# Designing a minibinder for ribosomal protein eL30

The target is large ribosomal subunit protein eL30, from Euryarchaeota.

Target sequence: MDVNREIKRTVDTGKVILGTNKSINSLKTGNAKMIIYTQNCPKSIKEDILYYSKISSIPILEFGGTSLELGTVCGKPFLVSVMAVMSPGESNILSGGKVYGN

Starting binder: SEEEKEALAEELEEIARDAIKFIRENFSEEEQMILMKYLYDIMSNIFKINGLDQDDVIMMMDEITEELSEQ

The two are predicted to dock like this:
Amino acid sequence: MDVNREIKRTVDTGKVILGTNKSINSLKTGNAKMIIYTQNCPKSIKEDILYYSKISSIPILEFGGTSLELGTVCGKPFLVSVMAVMSPGESNILSGGKVYGN
Amino acid sequence: SEEEKEALAEELEEIARDAIKFIRENFSEEEQMILMKYLYDIMSNIFKINGLDQDDVIMMMDEITEELSEQ
């Protein structure tokens, strides 16, 4: 799977939330289908993501780059440390995720 | 001192907020991508030199971006 391509396809054809607070909110409420976070995502945020993903059984995916790189992949002029996939659209992004702590 | 670090972080946050707002208001999206990279690199280096947590740079810039998007 080309993760960058599938993320862009999700943004273009699906529905996403971009931003740390909004994405974690969607995870807490169980509305997100997947959470994607970056390697440089703050440690406290990673801990929250792992905790709520385990509780909600929502898969997570670590993007192999920085918040700046993820923003660029999404076609946005801002950092994206965390994003939520609400609908994958035409992408295969959901097959790349894991639910930790099973 | 911890008080000096905290005061510096608050000043840097205000500088970053003003810079991000200026970038968003005055440049094309392509230019914004470039300028945001430079701003992030500059802030990261300033935090590093002054012994401030690098995670705080990312949290600060995320918060500012979210604040400005709510307008």
């Amino acid at each position: 799977m080309d993760v960058n391509r599938e993320i862009k396809r999700t943004v273009d054809t699906g529905k996403v939330i971009l931003g740390t607070n909004k994405s974690i909110n969607s995870l807490k409420t169980g509305n997100a289908k997947m959470i994607i976070y970056t390697q440089n995502c703050p440690k406290s945020i990673k801990e929250d993501i792992l905790y709520y993903s385990k509780i909600s059984s929502i898969p997570i995916l670590e993007f192999g780059g920085t918040s700046l790189e993820l923003g660029t992949v999404c076609g946005k002029p801002f950092l994206v440390s965390v994003m939520a996939v609400m609908s994958p659209g035409e992408s295969n992004i959901l097959s790349g995720g894991k639910v930790y702590g099973n | 001192s911890e008080e000096e670090k905290e005061a510096l972080a608050e000043e840097l946050e205000e500088i970053a907020r003003d810079a991000i707002k200026f970038i968003r208001e005055n440049f094309s999206e392509e230019e914004q991508m470039i300028l945001m990279k430079y701003l992030y690199d500059i802030m990261s280096n300033i935090f590093k030199i002054n012994g401030l947590d690098q995670d705080d740079v990312i949290m600060m810039m995320d918060e500012i971006t979210e604040e400005l998007s709510e307008q």

Every structure and outcome here is a computer prediction, and none has been observed in an experiment.

## 1. What if the binder's isoleucine 58 goes to arginine and glutamate 66 to aspartate?

The pair ranks worse than the starting design. Both changes sit in the binder's third helix, one adding positive charge and the other shortening an acid. Neither design has a reliable placement on the target, so contacts cannot explain the drop.

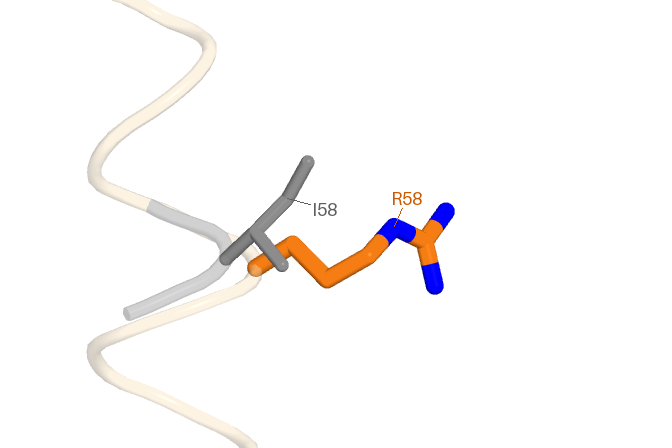
Isoleucine 58 to arginine, with the old binder overlaid on the new pose and the old side chain gray, the new orange and target residues blue, though none is near enough to draw here. Here and below, any dashes link polar atoms that lie close in one sampled model; the text counts only contacts that most of the models share.

## 2. How about tyrosine 40 to arginine?

This also ranks worse than the start. The binder's second helix trades an aromatic ring for a flexible, charged side chain, and its position on the target remains uncertain.

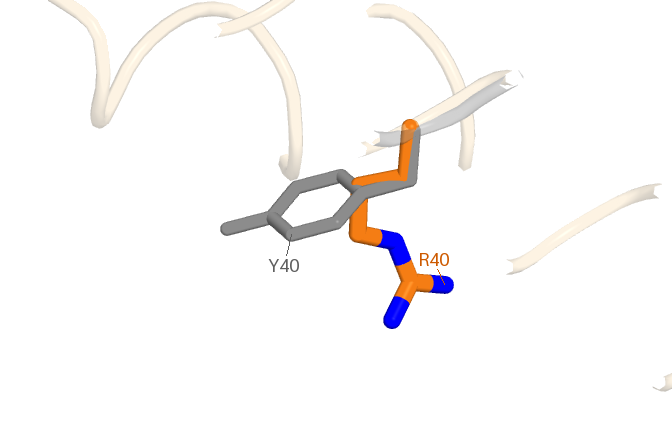
Tyrosine 40 to arginine, with the old binder overlaid on the new pose and no target residue within drawing range.

## 3. What comes of lysine 37 to alanine with aspartate 62 to glutamine?

The result is a worse rank than the start. The binder loses a positive charge from its second helix and a negative one from its third, with no dependable pose to show which matters.

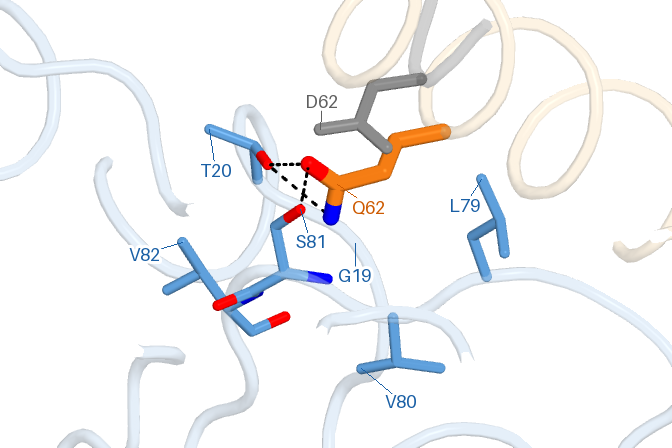
Aspartate 62 to glutamine, with target residues including Thr20, Leu79 and Ser81.

## 4. And glutamine 32 to leucine with isoleucine 58 to lysine?

Again the variant ranks worse. The binder's second helix gains a hydrophobic side chain while its third loses one. The docking is still too uncertain to interpret, and the start remains the best design so far.

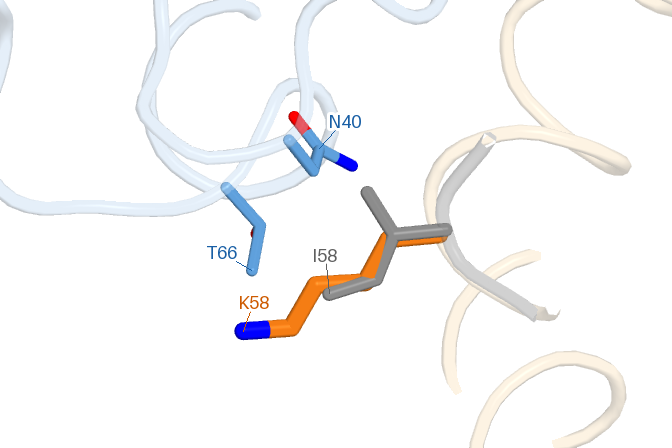
Isoleucine 58 to lysine near the target's Asn40 and Thr66, with the old binder overlaid on the new pose.

## 5. What does valine 57 to leucine do?

It ranks far better, and becomes the best design so far. The binder now settles into a credible pose, although its Leu57, in the third helix, makes no consistent contact with the target. Leucine suits helices better than valine does, so it may steady that helix or improve the binder's own packing.

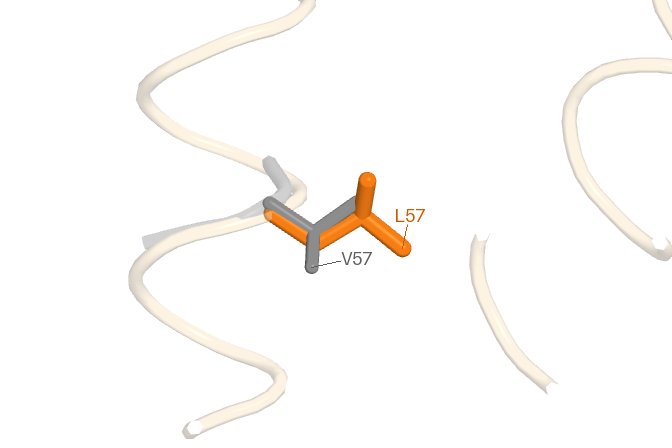
Valine 57 to leucine, with no target residue close enough to appear.

## 6. What if methionines 33 and 36 both go to isoleucine?

The double change ranks worse than the Leu57 design. In the binder's second helix, Met33 lies against the target's Thr72, Lys76 and Pro77, while Ile33 keeps only Pro77. Position 36 just grazes the target's Pro77 and Leu79 either way. The shorter, branched side chain at 33 plausibly lacks the reach, though the two changes are not separated.

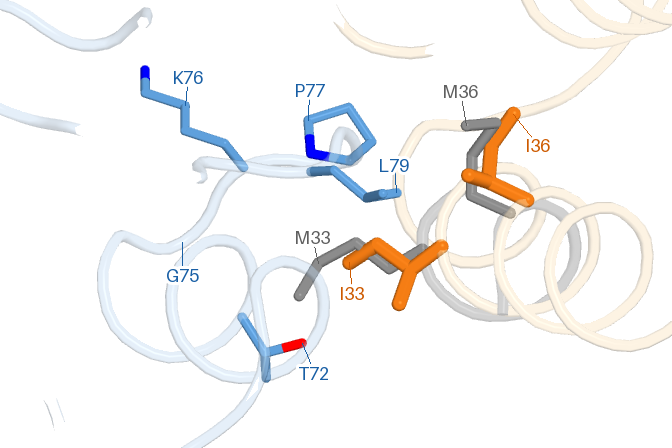
Methionines 33 and 36 to isoleucine, beside the target's Thr72, Gly75, Lys76, Pro77 and Leu79.

## 7. How does glutamate 29 to threonine fare with aspartate 62 to glutamate?

Together they rank far better, and both are carried forward. The binder's Asp62 already hydrogen-bonds to the target's Thr20 and Ser81. The longer Glu62 keeps those bonds, adds one to the backbone of Ser81 and rests against that residue.

In the second helix, the binder's Glu29 leans on the target's Pro77, whereas Thr29 only brushes Gly75 and Pro77. The binder's Met36 also closes in on Pro77, and its Glu66 stops packing against the target's Asn21. Glutamate's reach is an appealing explanation, but Thr29 may contribute too.

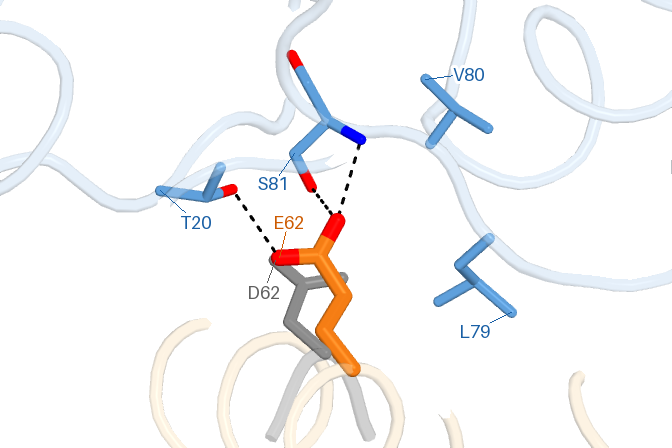
Aspartate 62 to glutamate, with the target's Thr20, Leu79, Val80 and Ser81.

## 8. What about tyrosine 40 to glutamate with glutamate 66 to aspartate?

This ranks far worse than the best design so far. The binder's Tyr40 hydrogen-bonds to the target's Asn40 and lies across Leu68 and Leu79, and Glu40 hardly reaches any of them. The binder's Asp66 loses the hydrogen bond from Glu66 to the target's Asn21. Its Met36 and Ile58 also ease off the target's Pro77 and Asn40, respectively. Replacing a ring with a charge beside leucines is a likely cost.

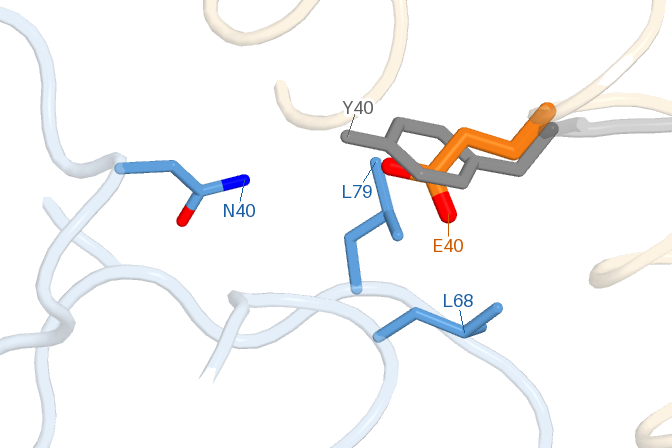
Tyrosine 40 to glutamate, facing the target's Asn40, Leu68 and Leu79.

## 9. Where does glutamate 66 to methionine lead?

It leads to a far worse rank. Methionine cannot replace the hydrogen bond from the binder's Glu66 to the target's Asn21, and the whole pose becomes uncertain. A hydrophobic side chain may be a poor match for this polar spot.

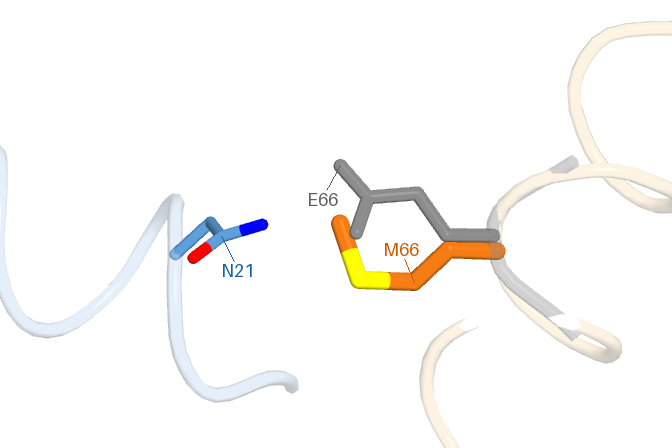
Glutamate 66 to methionine near the target's Asn21, with the variant overlaid on the earlier pose.

## 10. What happens with aspartate 55 to isoleucine and methionine 59 to leucine?

The design ranks far worse. Beforehand, the binder's Asp55 sits against the target's Pro42 and hydrogen-bonds to the backbone of Lys43, while its Met59 covers Pro42 and Ile45. Afterward there is no trustworthy pose. Isoleucine's side chain cannot form that bond and leucine has less reach than methionine, so either could be responsible.

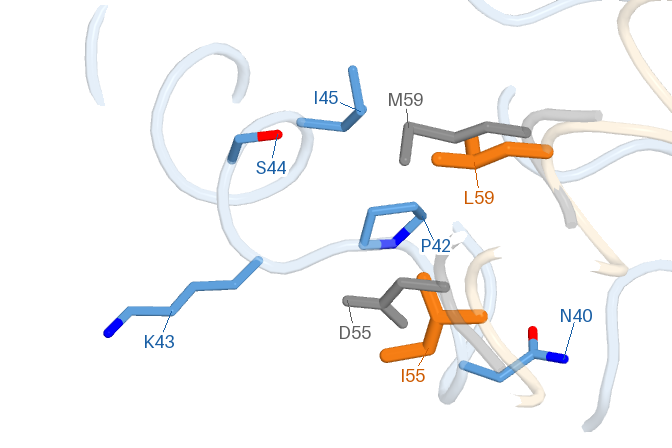
Aspartate 55 to isoleucine and methionine 59 to leucine, with target residues including Pro42, Lys43 and Ile45.

## 11. How does glutamine 32 to lysine turn out?

Lysine ranks worse. Both side chains extend from the binder's second helix to rest on the target's Pro77, so the contacts do not account for the difference.

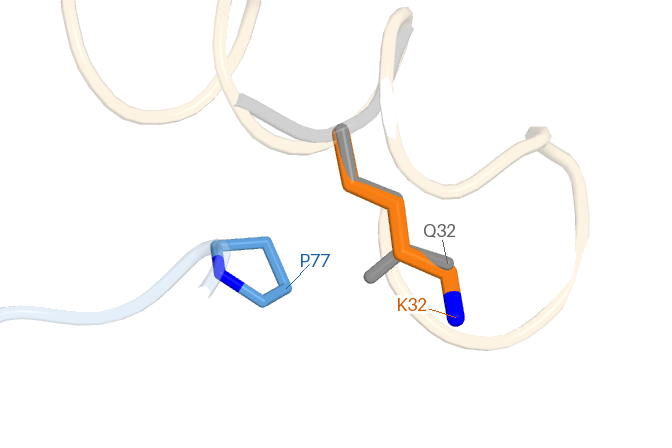
Glutamine 32 to lysine, next to the target's Pro77.

## 12. What if isoleucine 58 goes to threonine and glutamate 66 to aspartate?

The combination ranks far worse. The binder's Ile58 had been nestled against the target's Asn40 and Pro42, with its Glu66 bonded to Asn21, and now the placement is unreliable. Smaller, more polar threonine may cover the proline poorly, but its effect is entangled with that of Asp66.

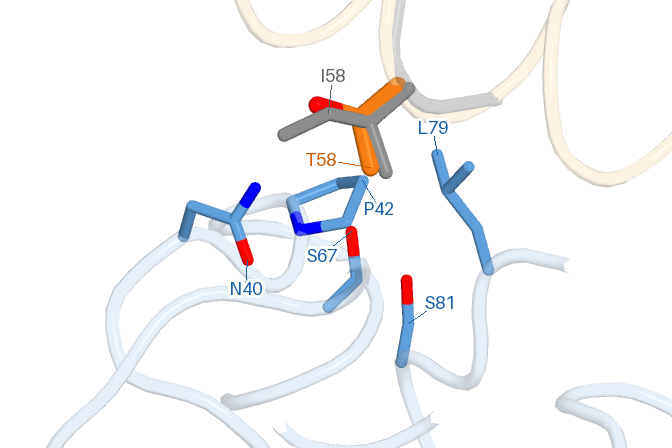
Isoleucine 58 to threonine, with target residues including Asn40, Pro42 and Leu79.

## 13. How about lysine 37 to serine with glutamate 62 to leucine?

These two rank far worse. The binder's Lys37 lies along the target's Leu68, which little Ser37 scarcely meets. Its Leu62 fits against the target's Leu79 and Ser81 but gives up the hydrogen bonds to Thr20 and Ser81, and its Met36 loosens from Pro77. The new hydrophobic contact apparently cannot offset the combined losses.

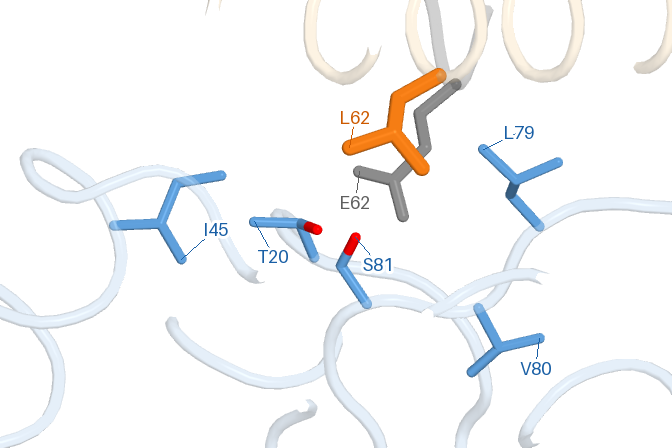
Glutamate 62 to leucine, with target residues including Thr20, Leu79 and Ser81.

## 14. What follows from glutamine 32 to asparagine with glutamate 62 to proline?

The rank is far worse, and no convincing pose survives. The binder's side chain that met the target's Pro77 is shortened, and the acid that bonded to Thr20 and Ser81 is gone. Proline also lacks the backbone NH a helix relies on, so it may distort the binder's third helix.

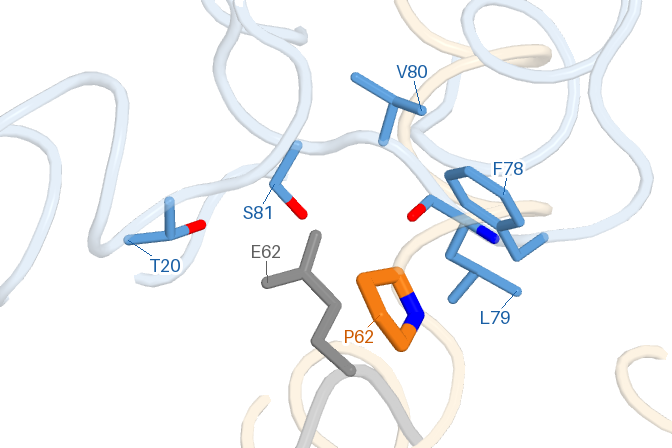
Glutamate 62 to proline, overlaid on the earlier pose, with target residues including Thr20, Leu79 and Ser81.

## 15. What does glutamine 54 to methionine do alongside glutamate 66 to aspartate?

This pair ranks better, and both changes join the best design so far. The contacts do not explain why. Position 54, in the binder's third helix, has no lasting contact with the target before or after. The binder's Asp66 merely skims the target's Asn21, where Glu66 made a hydrogen bond, and its Ile58 slips off the target's Asn40.

Met54 might help within the binder, but it is not tested alone. The Asn21 bond is evidently dispensable here, so its loss is unlikely to be the whole story in round 9.

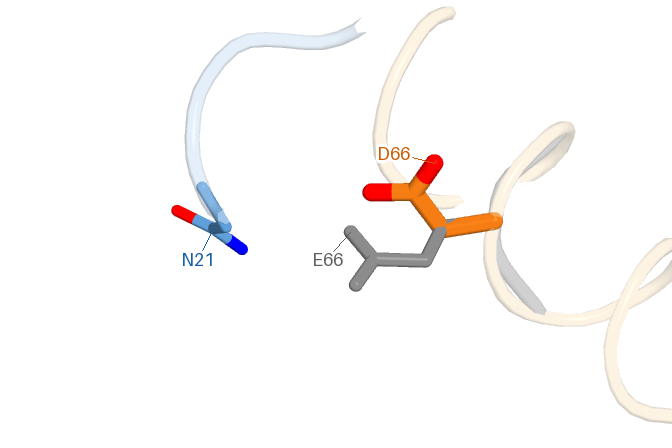
Glutamate 66 to aspartate, beside the target's Asn21.

## 16. What about tyrosine 40 to arginine with isoleucine 58 to methionine?

The variant ranks far worse than the best design so far, and its docking becomes doubtful. It replaces the binder's ring that met the target's Asn40, Leu68 and Leu79, along with the isoleucine on Pro42. Arg40 also ranked worse alone in round 2, which casts suspicion on it without clearing Met58.

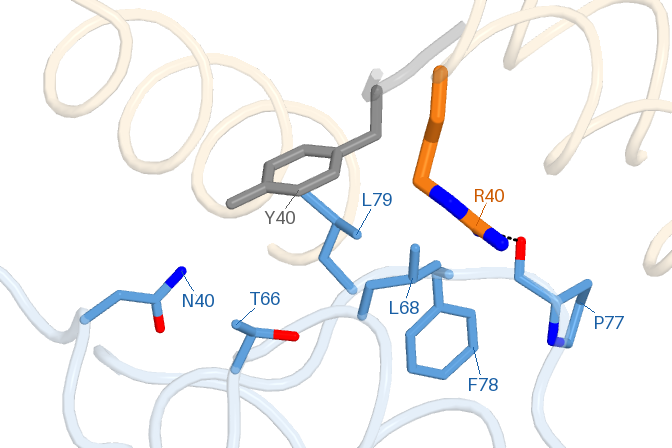
Tyrosine 40 to arginine, with target residues including Asn40, Leu68 and Leu79.

## 17. How do serine 28 to threonine and glutamine 32 to arginine compare?

They rank about level with the best design so far and are not kept. Position 28, in a binder loop, stays clear of steady target contact. The binder's Arg32 rests on the target's Pro77 as glutamine did, and its Thr29 now settles there too. Positive charge at 32 therefore seems tolerable in this setting, despite the lysine result.

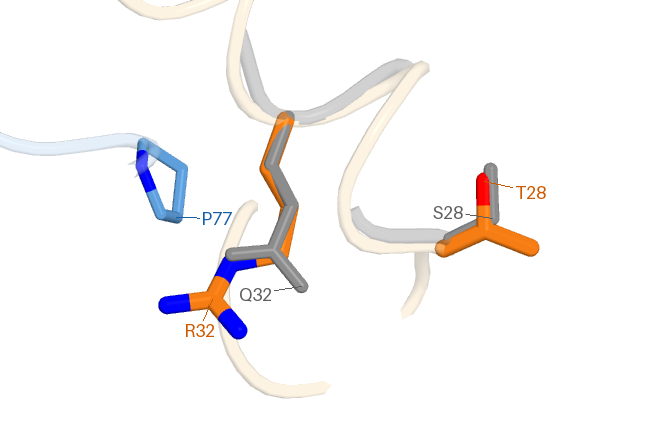
Glutamine 32 to arginine and serine 28 to threonine, with the target's Pro77.

## 18. What if methionine 33 goes to leucine and aspartate 66 to asparagine?

The outcome is a far worse rank. The binder's Met33 spans the target's Thr72, Gly75, Lys76 and Pro77, but Leu33 holds only Lys76 and Pro77. Its Asn66 loses even the faint touch on the target's Asn21, while its Ile58 regains the target's Asn40. As in round 6, a branched replacement at 33 covers less ground, though removing the charge at 66 could also matter.

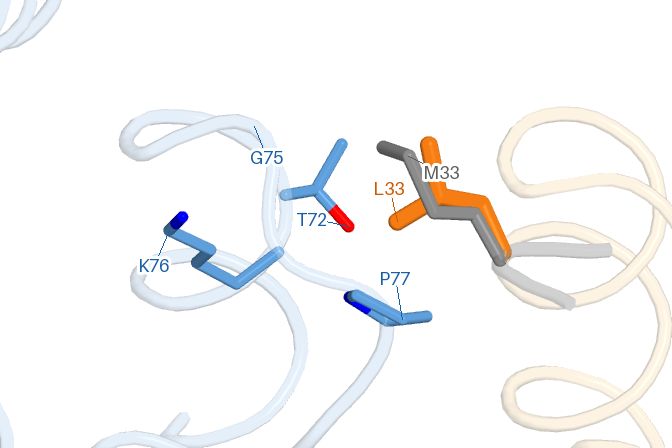
Methionine 33 to leucine, with the target's Thr72, Gly75, Lys76 and Pro77.

## 19. What comes of lysine 37 to phenylalanine?

Phenylalanine ranks worse. Both binder side chains lie against the target's Leu68, so the contacts leave this unexplained. Lysine may suit the spot because it offers a hydrocarbon stem while its charged tip can stay in water.

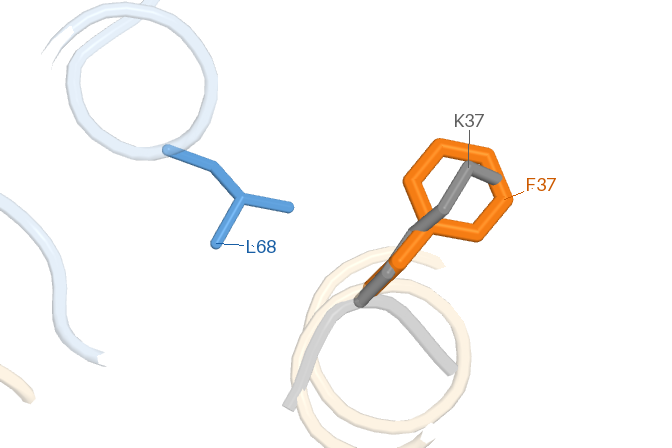
Lysine 37 to phenylalanine, beside the target's Leu68.

## What does this target want from a binder?

The best design overall comes from round 15. It carries Thr29, Met54, Leu57, Glu62 and Asp66, ranks far better than the start and has a confidently predicted interface.

Final binder: SEEEKEALAEELEEIARDAIKFIRENFSTEEQMILMKYLYDIMSNIFKINGLDMDDLIMMMEEITDELSEQ

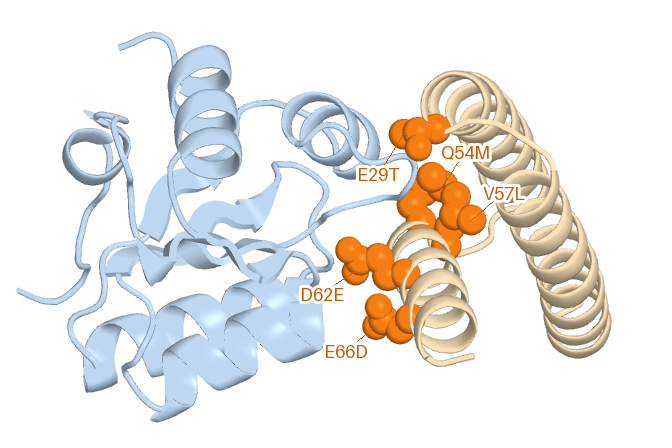
The whole final complex, with the target pale blue, the binder pale orange and side chains that differ from the start as orange spheres.

On the binder's second helix, the predictions favor a long, unbranched Met33 across the target's Thr72 and Gly75 to Pro77, with Gln32 also on Pro77. They favor Lys37 along the target's Leu68, and Tyr40, whose ring can cover Leu68 and Leu79 while its hydroxyl can bond to the target's Asn40.

On the third helix, they favor acids where the target offers hydrogen bonds: Asp55 at the Lys43 backbone and Glu62 at Thr20 and Ser81. Hydrophobic Ile58 and Met59 cover the target's Pro42, while Met61 meets Leu79 and Thr65 meets Phe78, though those last two are never varied. Leu57 stands apart from the interface, yet it is the only change that improves the rank when made alone.

The predictions argue against branched residues at binder position 33, charge at 40, leucine or proline at 62, and polar replacements at 58. Those lessons rest mostly on paired changes. Lysine at 32, phenylalanine at 37 and methionine at 66 each rank worse on their own. Overall, the predictions favor long side chains on the target's prolines and leucines, with well-placed acids at its polar groups.